The target is a Rap1a/Tai family immunity protein from the Burkholderia cepacia complex.

Target sequence: MKRLLVSAMTATVCAQALAADGNELYGWLTSADPMTQMRALGYVQGVLDQDHFSGEAEKFLVAKGAPASPMKHVCRPNGQTGQQIVDIVRRELEQHPEDRTEPGAQIVWSAFVTAFPCRS

Starting nanobody, numbered sequentially along the chain: QVQLVESGGGLVQAGGSLRLSCAASGYTFGIFAMGWYRQAPGKERELVAGITKIRGITYYADSVKGRFTISRDNAKNTVYLQMNSLKPEDTAVYYCAAIFSPFSGFGYWGQGTQVTVSS

Predicted starting complex, target first:
């Protein structure tokens, strides 16, 4: 006499895997495994690339009347190495362990906008 | 969903000060930044100031630098705008905003609070 509960409808589990937080990113950045270090570099470079494209898109939208974002963007000098990029993020996570539960992308962005702000 | 409630607006004489508050409630997880926009009659809404949750990184419009100070209380999900040396051109409806991504201008808006600066 057991009812199979159709009402145990689960939300579709197609929800994406959780984005890396600062703890996961720090583990990648401090790993001795070269493939894990390359994952960290790829993650960090992806965030920086997204900031660049978002900044260009914002300029276009603001020119068409959209309100500006309250966020500044990152203006990196040419010639930064992958190791330098990783080192900047590692230092941020080491100096601010209280932020490691935050999304990794926000931590990367915060580190770079602090180090290399665009002049407005 | 996020609810943003502004307070602290009003009428003030030029040279005076006001302090605006904006409290966020509801789904506040993942709020990246909060800030203030303003819209004067006949003008487009413009950014005034913003502050990030992480590291408290601030942004100010050139027209308010040195006069306005944004601050935040993360435990209360509240931001404040201290407005000093107010001018008649600061007269506007001030809107609180919450942003969930550094890569998007899309976010949540409050209903606004009127600030009127008489000359």
């Amino acid at each position: 006499m057991k009812r199979l509960l159709v009402s145990a409808m689960t939300a579709t589990v197609c929800a994406q895997a959780l984005a890396a937080d600062g703890n996961e990113l720090y583990g990648w950045l401090t790993s001795a495994d070269p493939m894990t270090q390359m994952r960290a570099l790829g993650y960090v470079q992806g965030v920086l690339d997204q900031d660049h494209f978002s900044g260009e898109a914002e300029k276009f939208l603001v020119a068409k009347g959209a309100p500006a974002s309250p966020m500044k963007h990152v203006c990196r000098p040419n010639g930064q190495t992958g190791q330098q990029i990783v080192d900047i993020v590692r230092r941020e996570l080491e100096q601010h362990p209280e932020d490691r539960t935050e999304p990794g992308a926000q931590i990367v962005w915060s580190a770079f906008v602090t180090a290399f702000p665009c002049r407005s | 969903q996020v609810q943003l409630v502004e307070s602290g607006g009003g009428l003030v004489q030029a040279g005076g000060s006001l302090r605006l508050s904006c409290a966020a409630s509801g789904y506040t997880f993942g709020i990246f930044a909060m800030g203030w926009y303003r819209q004067a009659p006949g003008k487009e809404r413009e950014l005034v100031a913003g502050i990030t949750k992480i590291r408290g990184i601030t942004y100010y419009a050139d027209s308010v630098k040195g006069r306005f100070t944004i601050s935040r209380d993360n435990a209360k999900n509240t931001v404040y705008l201290q407005m000093n040396s107010l001018k008649p051109e600061d007269t506007a409806v001030y809107y609180c905003a919450a942003i969930f991504s550094p890569f998007s201008g899309f976010g949540y808006w409050g209903q606004g609070t009127q600030v009127t600066v008489s000359s």

All structures and binding effects here are model predictions, and experiments might show otherwise.

## Variant 1

Arg55→Thr with Phe103→Val scores far below the starting design, which remains the working design. In CDR2, Arg55 forms a salt bridge with the target's Glu92 and a hydrogen bond to His96. In CDR3, Phe103 lies against the target's Val47, Gln50, Asp51 and Ser54. The variant cannot be placed reliably, and either shortened side chain could be responsible.

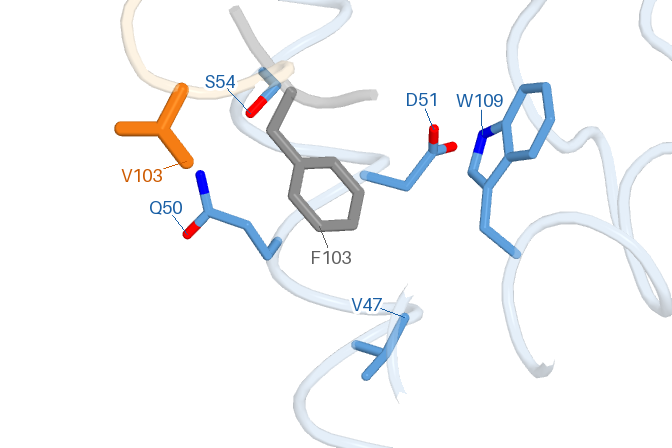
Phe103→Val overlaid on the earlier pose, old side chain gray and new orange, with target Val47, Gln50, Asp51 and Ser54 in blue. The close-ups each come from a single predicted structure, whose polar contacts are dashed; the discussion ignores those that don't recur across predictions.

## Variant 2

With Ile99→Leu and Ser104→Arg, both in CDR3, predicted binding is essentially unchanged, and neither is kept. Leucine rests on the target's Pro70 as isoleucine does, and position 104 makes no lasting contact with either side chain.

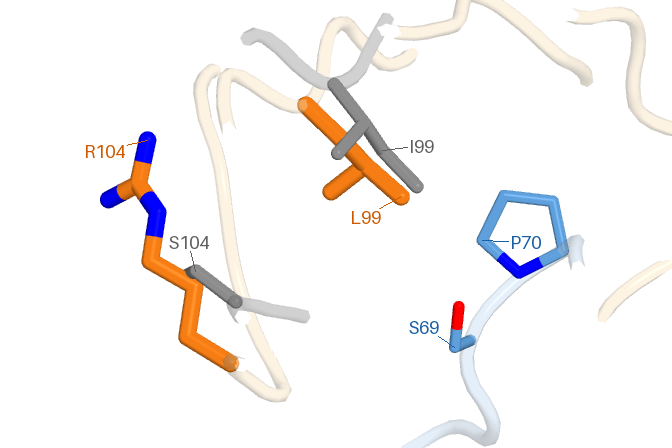
Ile99→Leu and Ser104→Arg, with target Ser69 and Pro70.

## Variant 3

Ile54→Glu plus Ser104→Pro is computed to be highly unfavorable and is dropped. Ile54, in CDR2, nestles among the target's Asp99, Glu102, Gln106 and Ile107, whereas the variant finds no dependable binding position. Glutamate probably meets repulsion from the two acids, though proline could also distort CDR3.

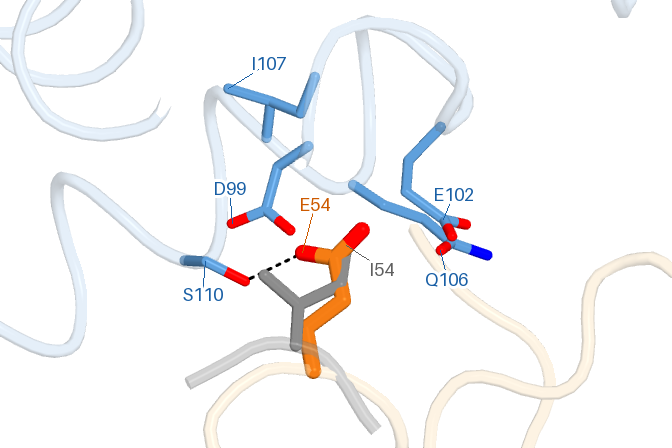
Ile54→Glu, with target Asp99, Glu102, Gln106 and Ile107.

## Variant 4

Ile99→Asn with Ser104→Gly is predicted to improve binding and becomes the working design. Neither new residue holds a steady contact, so position 99 gives up the target's Pro70. Phe103 gains the target's Trp109, while framework Tyr37 loses its hold on Pro67 and Ala68. These contacts do not readily explain the gain; a change in CDR3 conformation is one possibility.

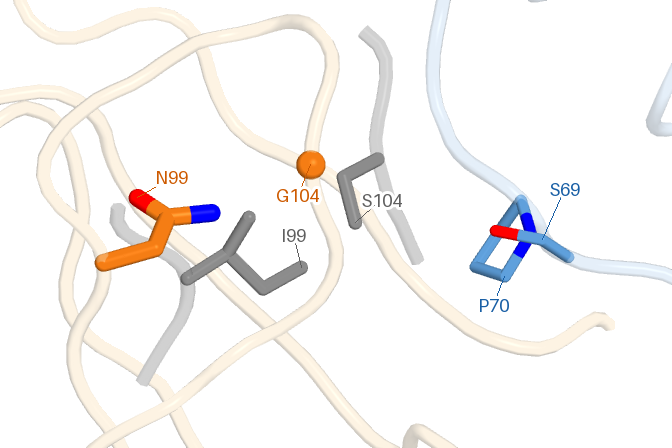
Ile99→Asn and Ser104→Gly, with target Ser69 and Pro70.

## Variant 5

Phe29→Ser and Gly107→Leu leave predicted binding about level and are not adopted. Position 29, in CDR1, merely grazes the target, at Thr101 before and Glu102 after. Position 107, in CDR3, makes no steady contact in either form.

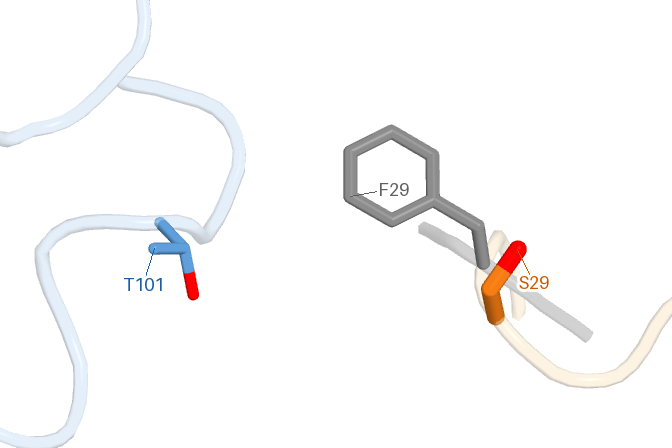
Phe29→Ser, with target Thr101.

## Variant 6

Phe32→Tyr with Arg55→Ile is predicted to impair binding severely and is discarded. Phe32, in CDR1, sits against the target's Gln106 and Trp109, and isoleucine cannot reproduce Arg55's salt bridge to the target's Glu92. As in variant 1, replacing the arginine coincides with an uncertain binding mode, although the tyrosine may contribute.

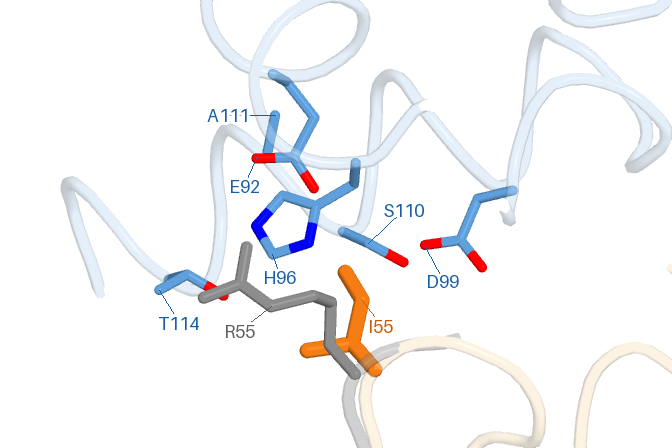
Arg55→Ile overlaid on the earlier pose, with target Glu92, His96 and Asp99.

## Variant 7

Pro102→Ser and Phe103→Leu together score below the working design and are left out. Serine loses the proline's contact with the target's Trp109. The binder shifts, and leucine meets the target's Ser54 and Ala57 in place of Gln50, Asp51 and Trp109. Backbone hydrogen bonds from Gly30 and Phe100 to the target's Gln106 also disappear. The two rings may help seat CDR3.

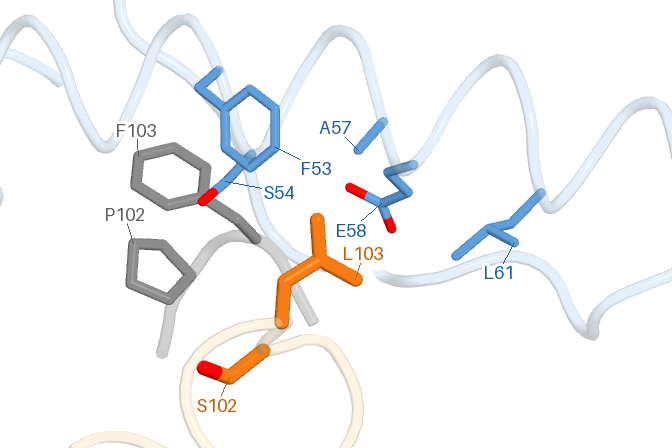
Pro102→Ser and Phe103→Leu, the old binder overlaid on the new pose, with target Ser54, Ala57 and Leu61.

## Variant 8

Predicted binding is reduced with Phe100→Leu and Phe103→Ile, so the working design stands. CDR3 position 100 trades its backbone hydrogen bond to the target's Gln106 for a glancing touch. Ile103 reaches the target's Gln50 and Ser54 but loses Asp51 and Trp109, suggesting that an aliphatic side chain covers this patch less well than a flat ring.

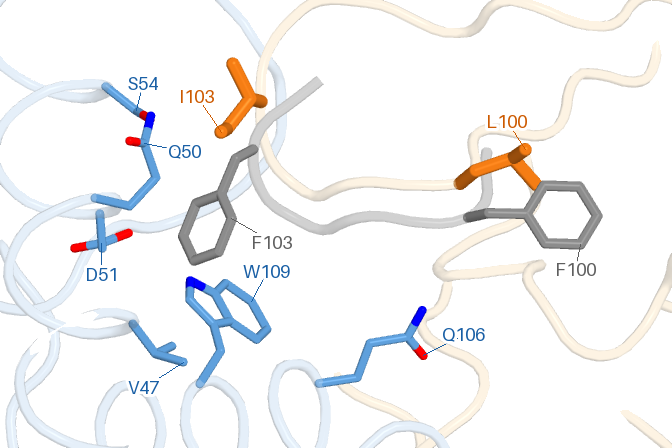
Phe100→Leu and Phe103→Ile, with target Gln50, Asp51, Ser54, Gln106 and Trp109.

## Variant 9

Ile54→Leu with Phe103→Leu is computed to be unfavorable and is not retained. Leu54 keeps most of isoleucine's neighbors but loses the target's Ser110, as does the binder's Ile57. Leu103 only brushes the target's Gln50 and Ser54. Both sites seem to fit more loosely despite staying hydrophobic.

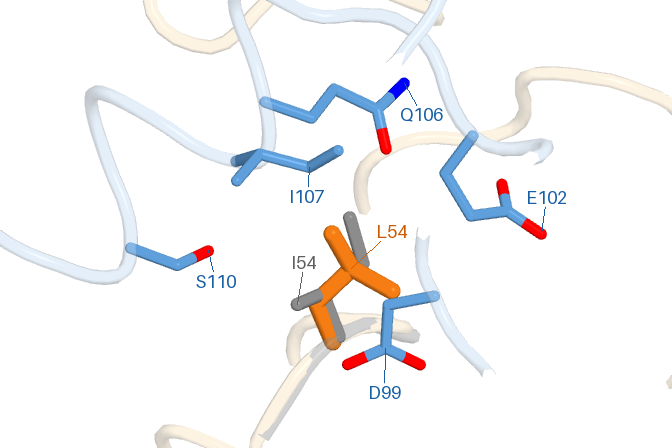
Ile54→Leu, with target Asp99, Glu102, Gln106, Ile107 and Ser110.

## Variant 10

Phe29→Thr with Phe103→Tyr scores about the same as the working design, which stays. Position 29 remains marginal. Tyr103 hydrogen-bonds to the target's Asp51 and lies against Ser54 and His73, giving up Gln50 and Trp109. Set beside the aliphatic replacements, this suggests that an aromatic ring matters here, with no evident net gain from the hydroxyl.

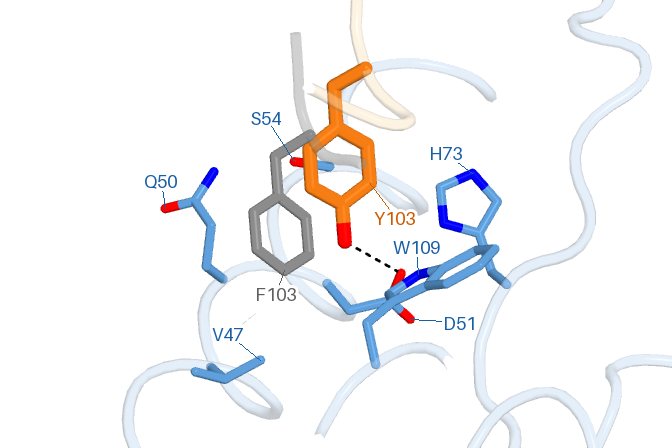
Phe103→Tyr, with target Gln50, Asp51, Ser54, His73 and Trp109.

## Variant 11

The CDR1 pair Ile31→Val and Phe32→Tyr is predicted to impair binding and is set aside. Position 31 hardly reaches the target's Gln106 either way. Tyr32 keeps the target's Gln106 and Trp109 and adds Met71, but Ile57 loses the target's Ser110 and Phe100 loses its backbone hydrogen bond. The hydroxyl may be awkward in this largely nonpolar spot, though its effect is not isolated.

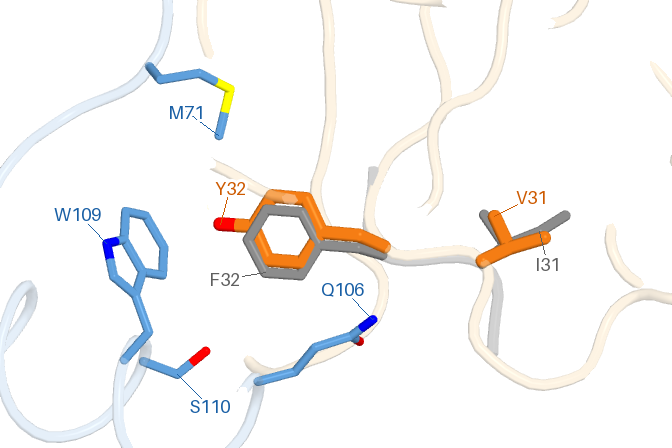
Ile31→Val and Phe32→Tyr, with target Met71, Gln106 and Trp109.

## Variant 12

With Gly30→Ala and Ile54→Leu, predicted binding is reduced, and neither edit is carried forward. Ala30, in CDR1, preserves the backbone hydrogen bond to the target's Gln106, while Leu54 again misses Ser110. The repeat hints that isoleucine's branching fits this site better, although alanine could also strain the loop.

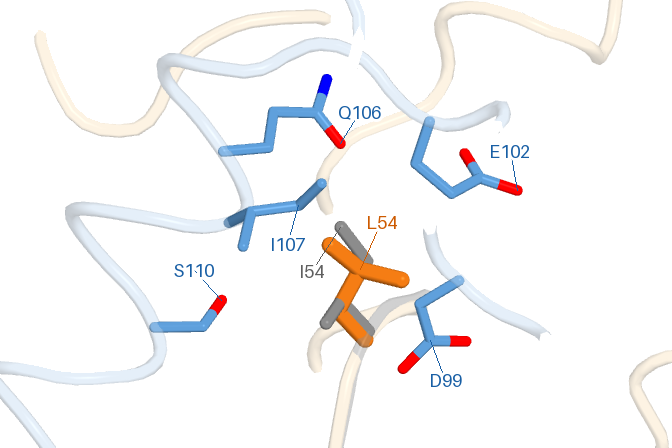
Ile54→Leu, with target Asp99, Glu102, Gln106, Ile107 and Ser110.

## Variant 13

Ile54→Tyr with Arg55→Ser scores far below the working design and is dropped. No reliable complex emerges. Tyrosine may be too bulky for isoleucine's place beside the target's Ile107 and Ser110, and serine lacks the charge and reach to pair with the target's Glu92.

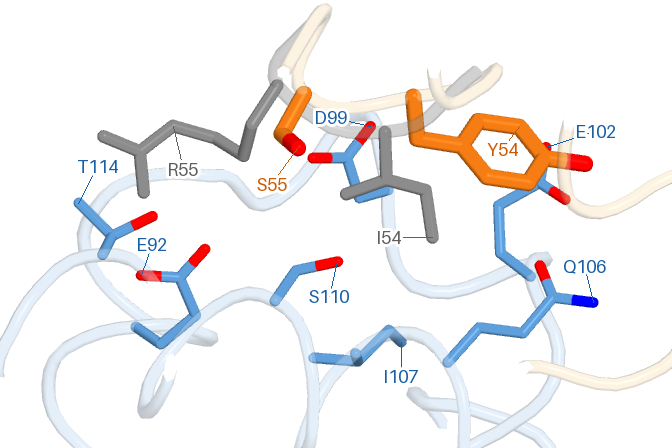
Ile54→Tyr and Arg55→Ser overlaid on the earlier pose, with target Glu92, Asp99, Glu102, Ile107 and Ser110.

## Variant 14

Phe106→Arg with Gly107→Leu, both in CDR3, is predicted to improve binding greatly, making this the working design. Neither position has a steady target contact before or after. Elsewhere, Thr52 gains the target's Trp109, Pro102 makes a backbone hydrogen bond to Gln50, and Phe103 exchanges Asp51 for Ala105, while Phe100 loses its bond to Gln106.

The effect seems indirect, perhaps through loop shape. Leu107 brought no net gain in variant 5, which points toward the arginine or the combination.

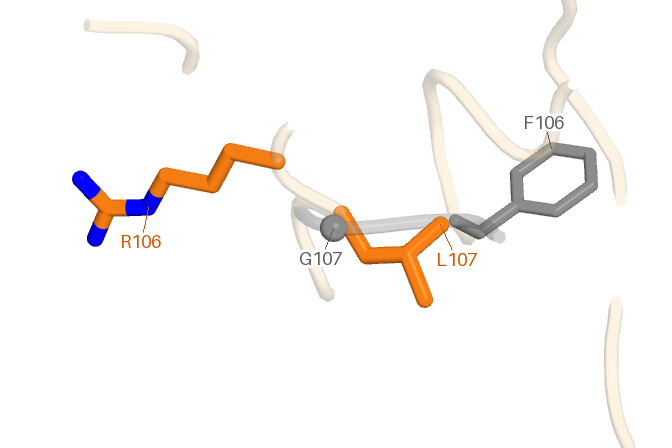
Phe106→Arg and Gly107→Leu, the old binder overlaid on the new pose, with no target residue close enough to draw.

## Variant 15

Thr52→Ala and Lys53→Asn, in CDR2, score above the working design and are both carried forward. Ala52 touches the target's Met71 as well as Trp109, and Asn53 replaces lysine's salt bridge to the target's Glu102 with a hydrogen bond.

The binder shifts: Phe32, Ala33 and Tyr37 pick up the target's Met71, Pro70 and Pro67, respectively. Thr58 and Pro102 each lose a backbone hydrogen bond, and Tyr59 leaves the target's Pro70. Smaller side chains may let the binder settle more snugly against this loop.

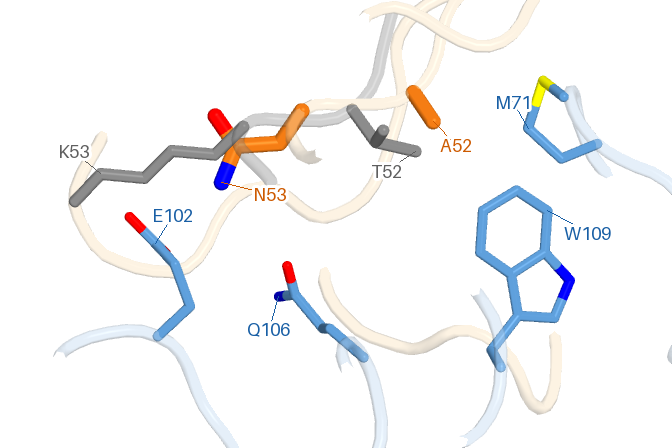
Thr52→Ala and Lys53→Asn, with target Met71, Glu102, Gln106 and Trp109.

## Variant 16

Ala52→Thr with Leu107→Asp is computed to be strongly unfavorable and is not kept. In the shifted working design, Leu107 rests on the target's Pro67 and Pro70, but this variant has no well-defined pose. Earlier designs accommodated Thr52, so a charge against the prolines is the likelier cause, though threonine may now crowd the target's Met71 and Trp109.

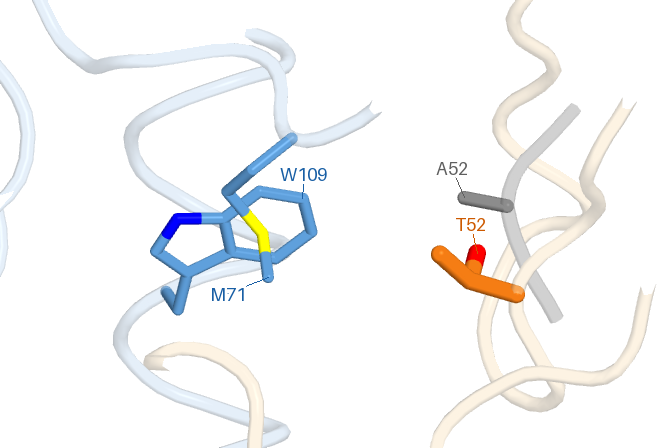
Ala52→Thr, with target Met71 and Trp109.

## Variant 17

Predicted binding is much the same with Thr58→Val and Asn99→Ser, so the working design stays. Position 58, in CDR2, only skims the target's Met71, and serine preserves the contact with Pro70 that Asn99 now makes. Arg55 gains a salt bridge to the target's Asp99, perhaps offsetting the contacts that Gly30 and Pro102 lose with Gln106 and Leu107 loses with Pro70.

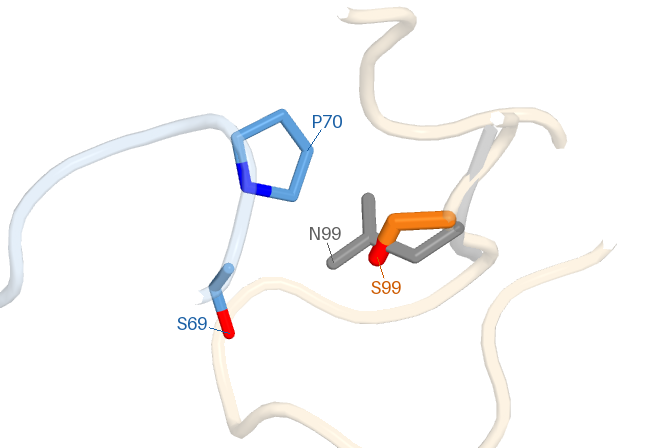
Asn99→Ser, with target Ser69 and Pro70.

## Variant 18

Thr58→Leu plus Pro102→Tyr is predicted to impair binding sharply and is discarded. Leu58 stays peripheral. Pro102 fits against the target's Ala105, Gln106 and Trp109, with a backbone hydrogen bond to His73, and tyrosine retains none of this. Phe103 also loses the target's Val47. Together with variant 7, this suggests that proline's compact, rigid ring suits the site.

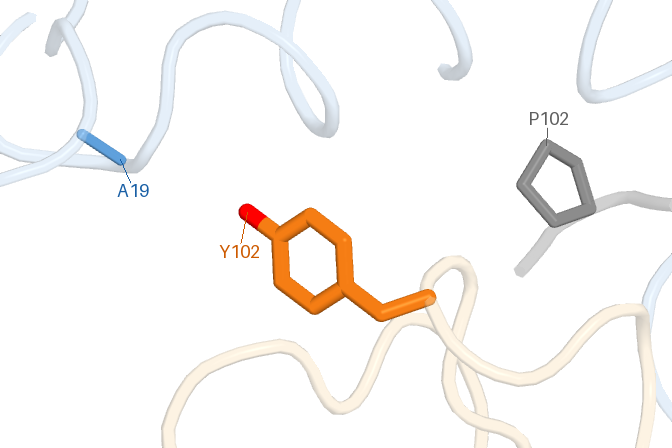
Pro102→Tyr, the old binder overlaid on the new pose, with target Ala19.

## Variant 19

Phe32→Ile with Asn99→Gln scores far below the working design and is not adopted. Ile32 keeps the target's Met71 and Gln106, adding a backbone hydrogen bond to the latter, but loses Trp109. Gln99 still meets the target's Pro70. Gly30 loses its bond to the target's Gln106, and Ala52 and Ile57 leave Met71. Losing the aromatic contact is a plausible cause, though the longer glutamine may share responsibility.

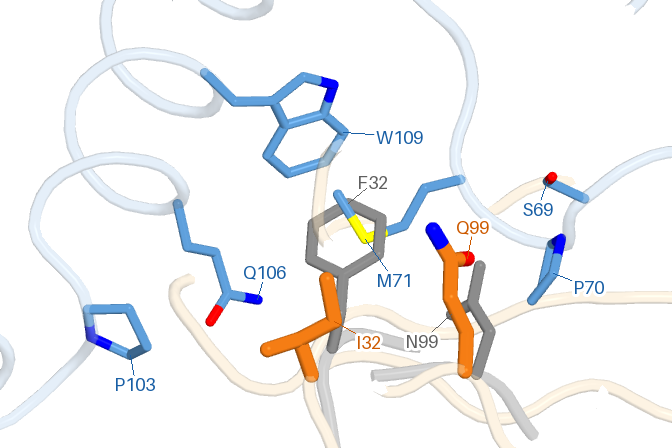
Phe32→Ile and Asn99→Gln, with target Pro70, Met71, Gln106 and Trp109.

## Final design

Variant 15 is the best overall and is predicted to bind far better than the start, with a confidently modelled interface. It carries Thr52→Ala, Lys53→Asn, Ile99→Asn, Ser104→Gly, Phe106→Arg and Gly107→Leu.

Final sequence: QVQLVESGGGLVQAGGSLRLSCAASGYTFGIFAMGWYRQAPGKERELVAGIANIRGITYYADSVKGRFTISRDNAKNTVYLQMNSLKPEDTAVYYCAANFSPFGGRLYWGQGTQVTVSS

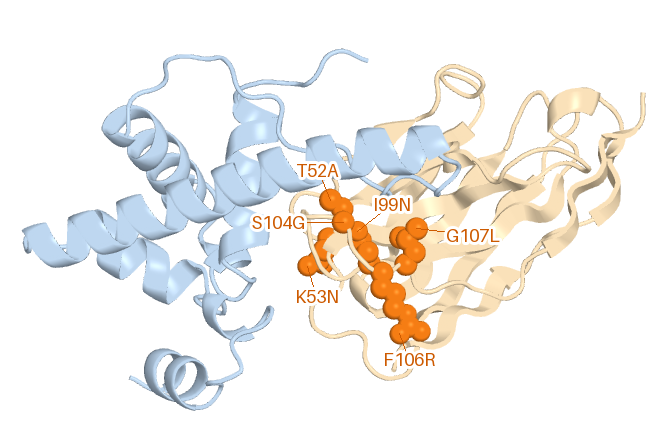
The final complex, target pale blue and binder pale orange, with side chains that differ from the start as orange spheres.

## What the predictions favor

Because the edits came in pairs, these preferences are inferences. The predictions favor nonpolar packing around the target's Met71, Gln106 and Trp109, supplied by the binder's Phe32, Ala52, Ile57 and Pro102. Beside these, they favor isoleucine at 54 against the target's Ile107 and Ser110, arginine at 55 toward Glu92 and His96, and phenylalanine or tyrosine at 103 near Asp51.

The target's Pro67 and Pro70 are covered by the binder's Ala33, Tyr37, Leu47, Asn99 and Leu107. Asparagine or serine serves at 99, and asparagine at 53 supplies a hydrogen bond to the target's Glu102. Gly104 and Arg106 are worth retaining, although they make no steady contact.

The predictions argue against replacing Phe32, Ile54, Arg55 or Pro102, even where the swap looks conservative. They also disfavor aliphatic side chains at 103 and acidic ones at 54 or 107.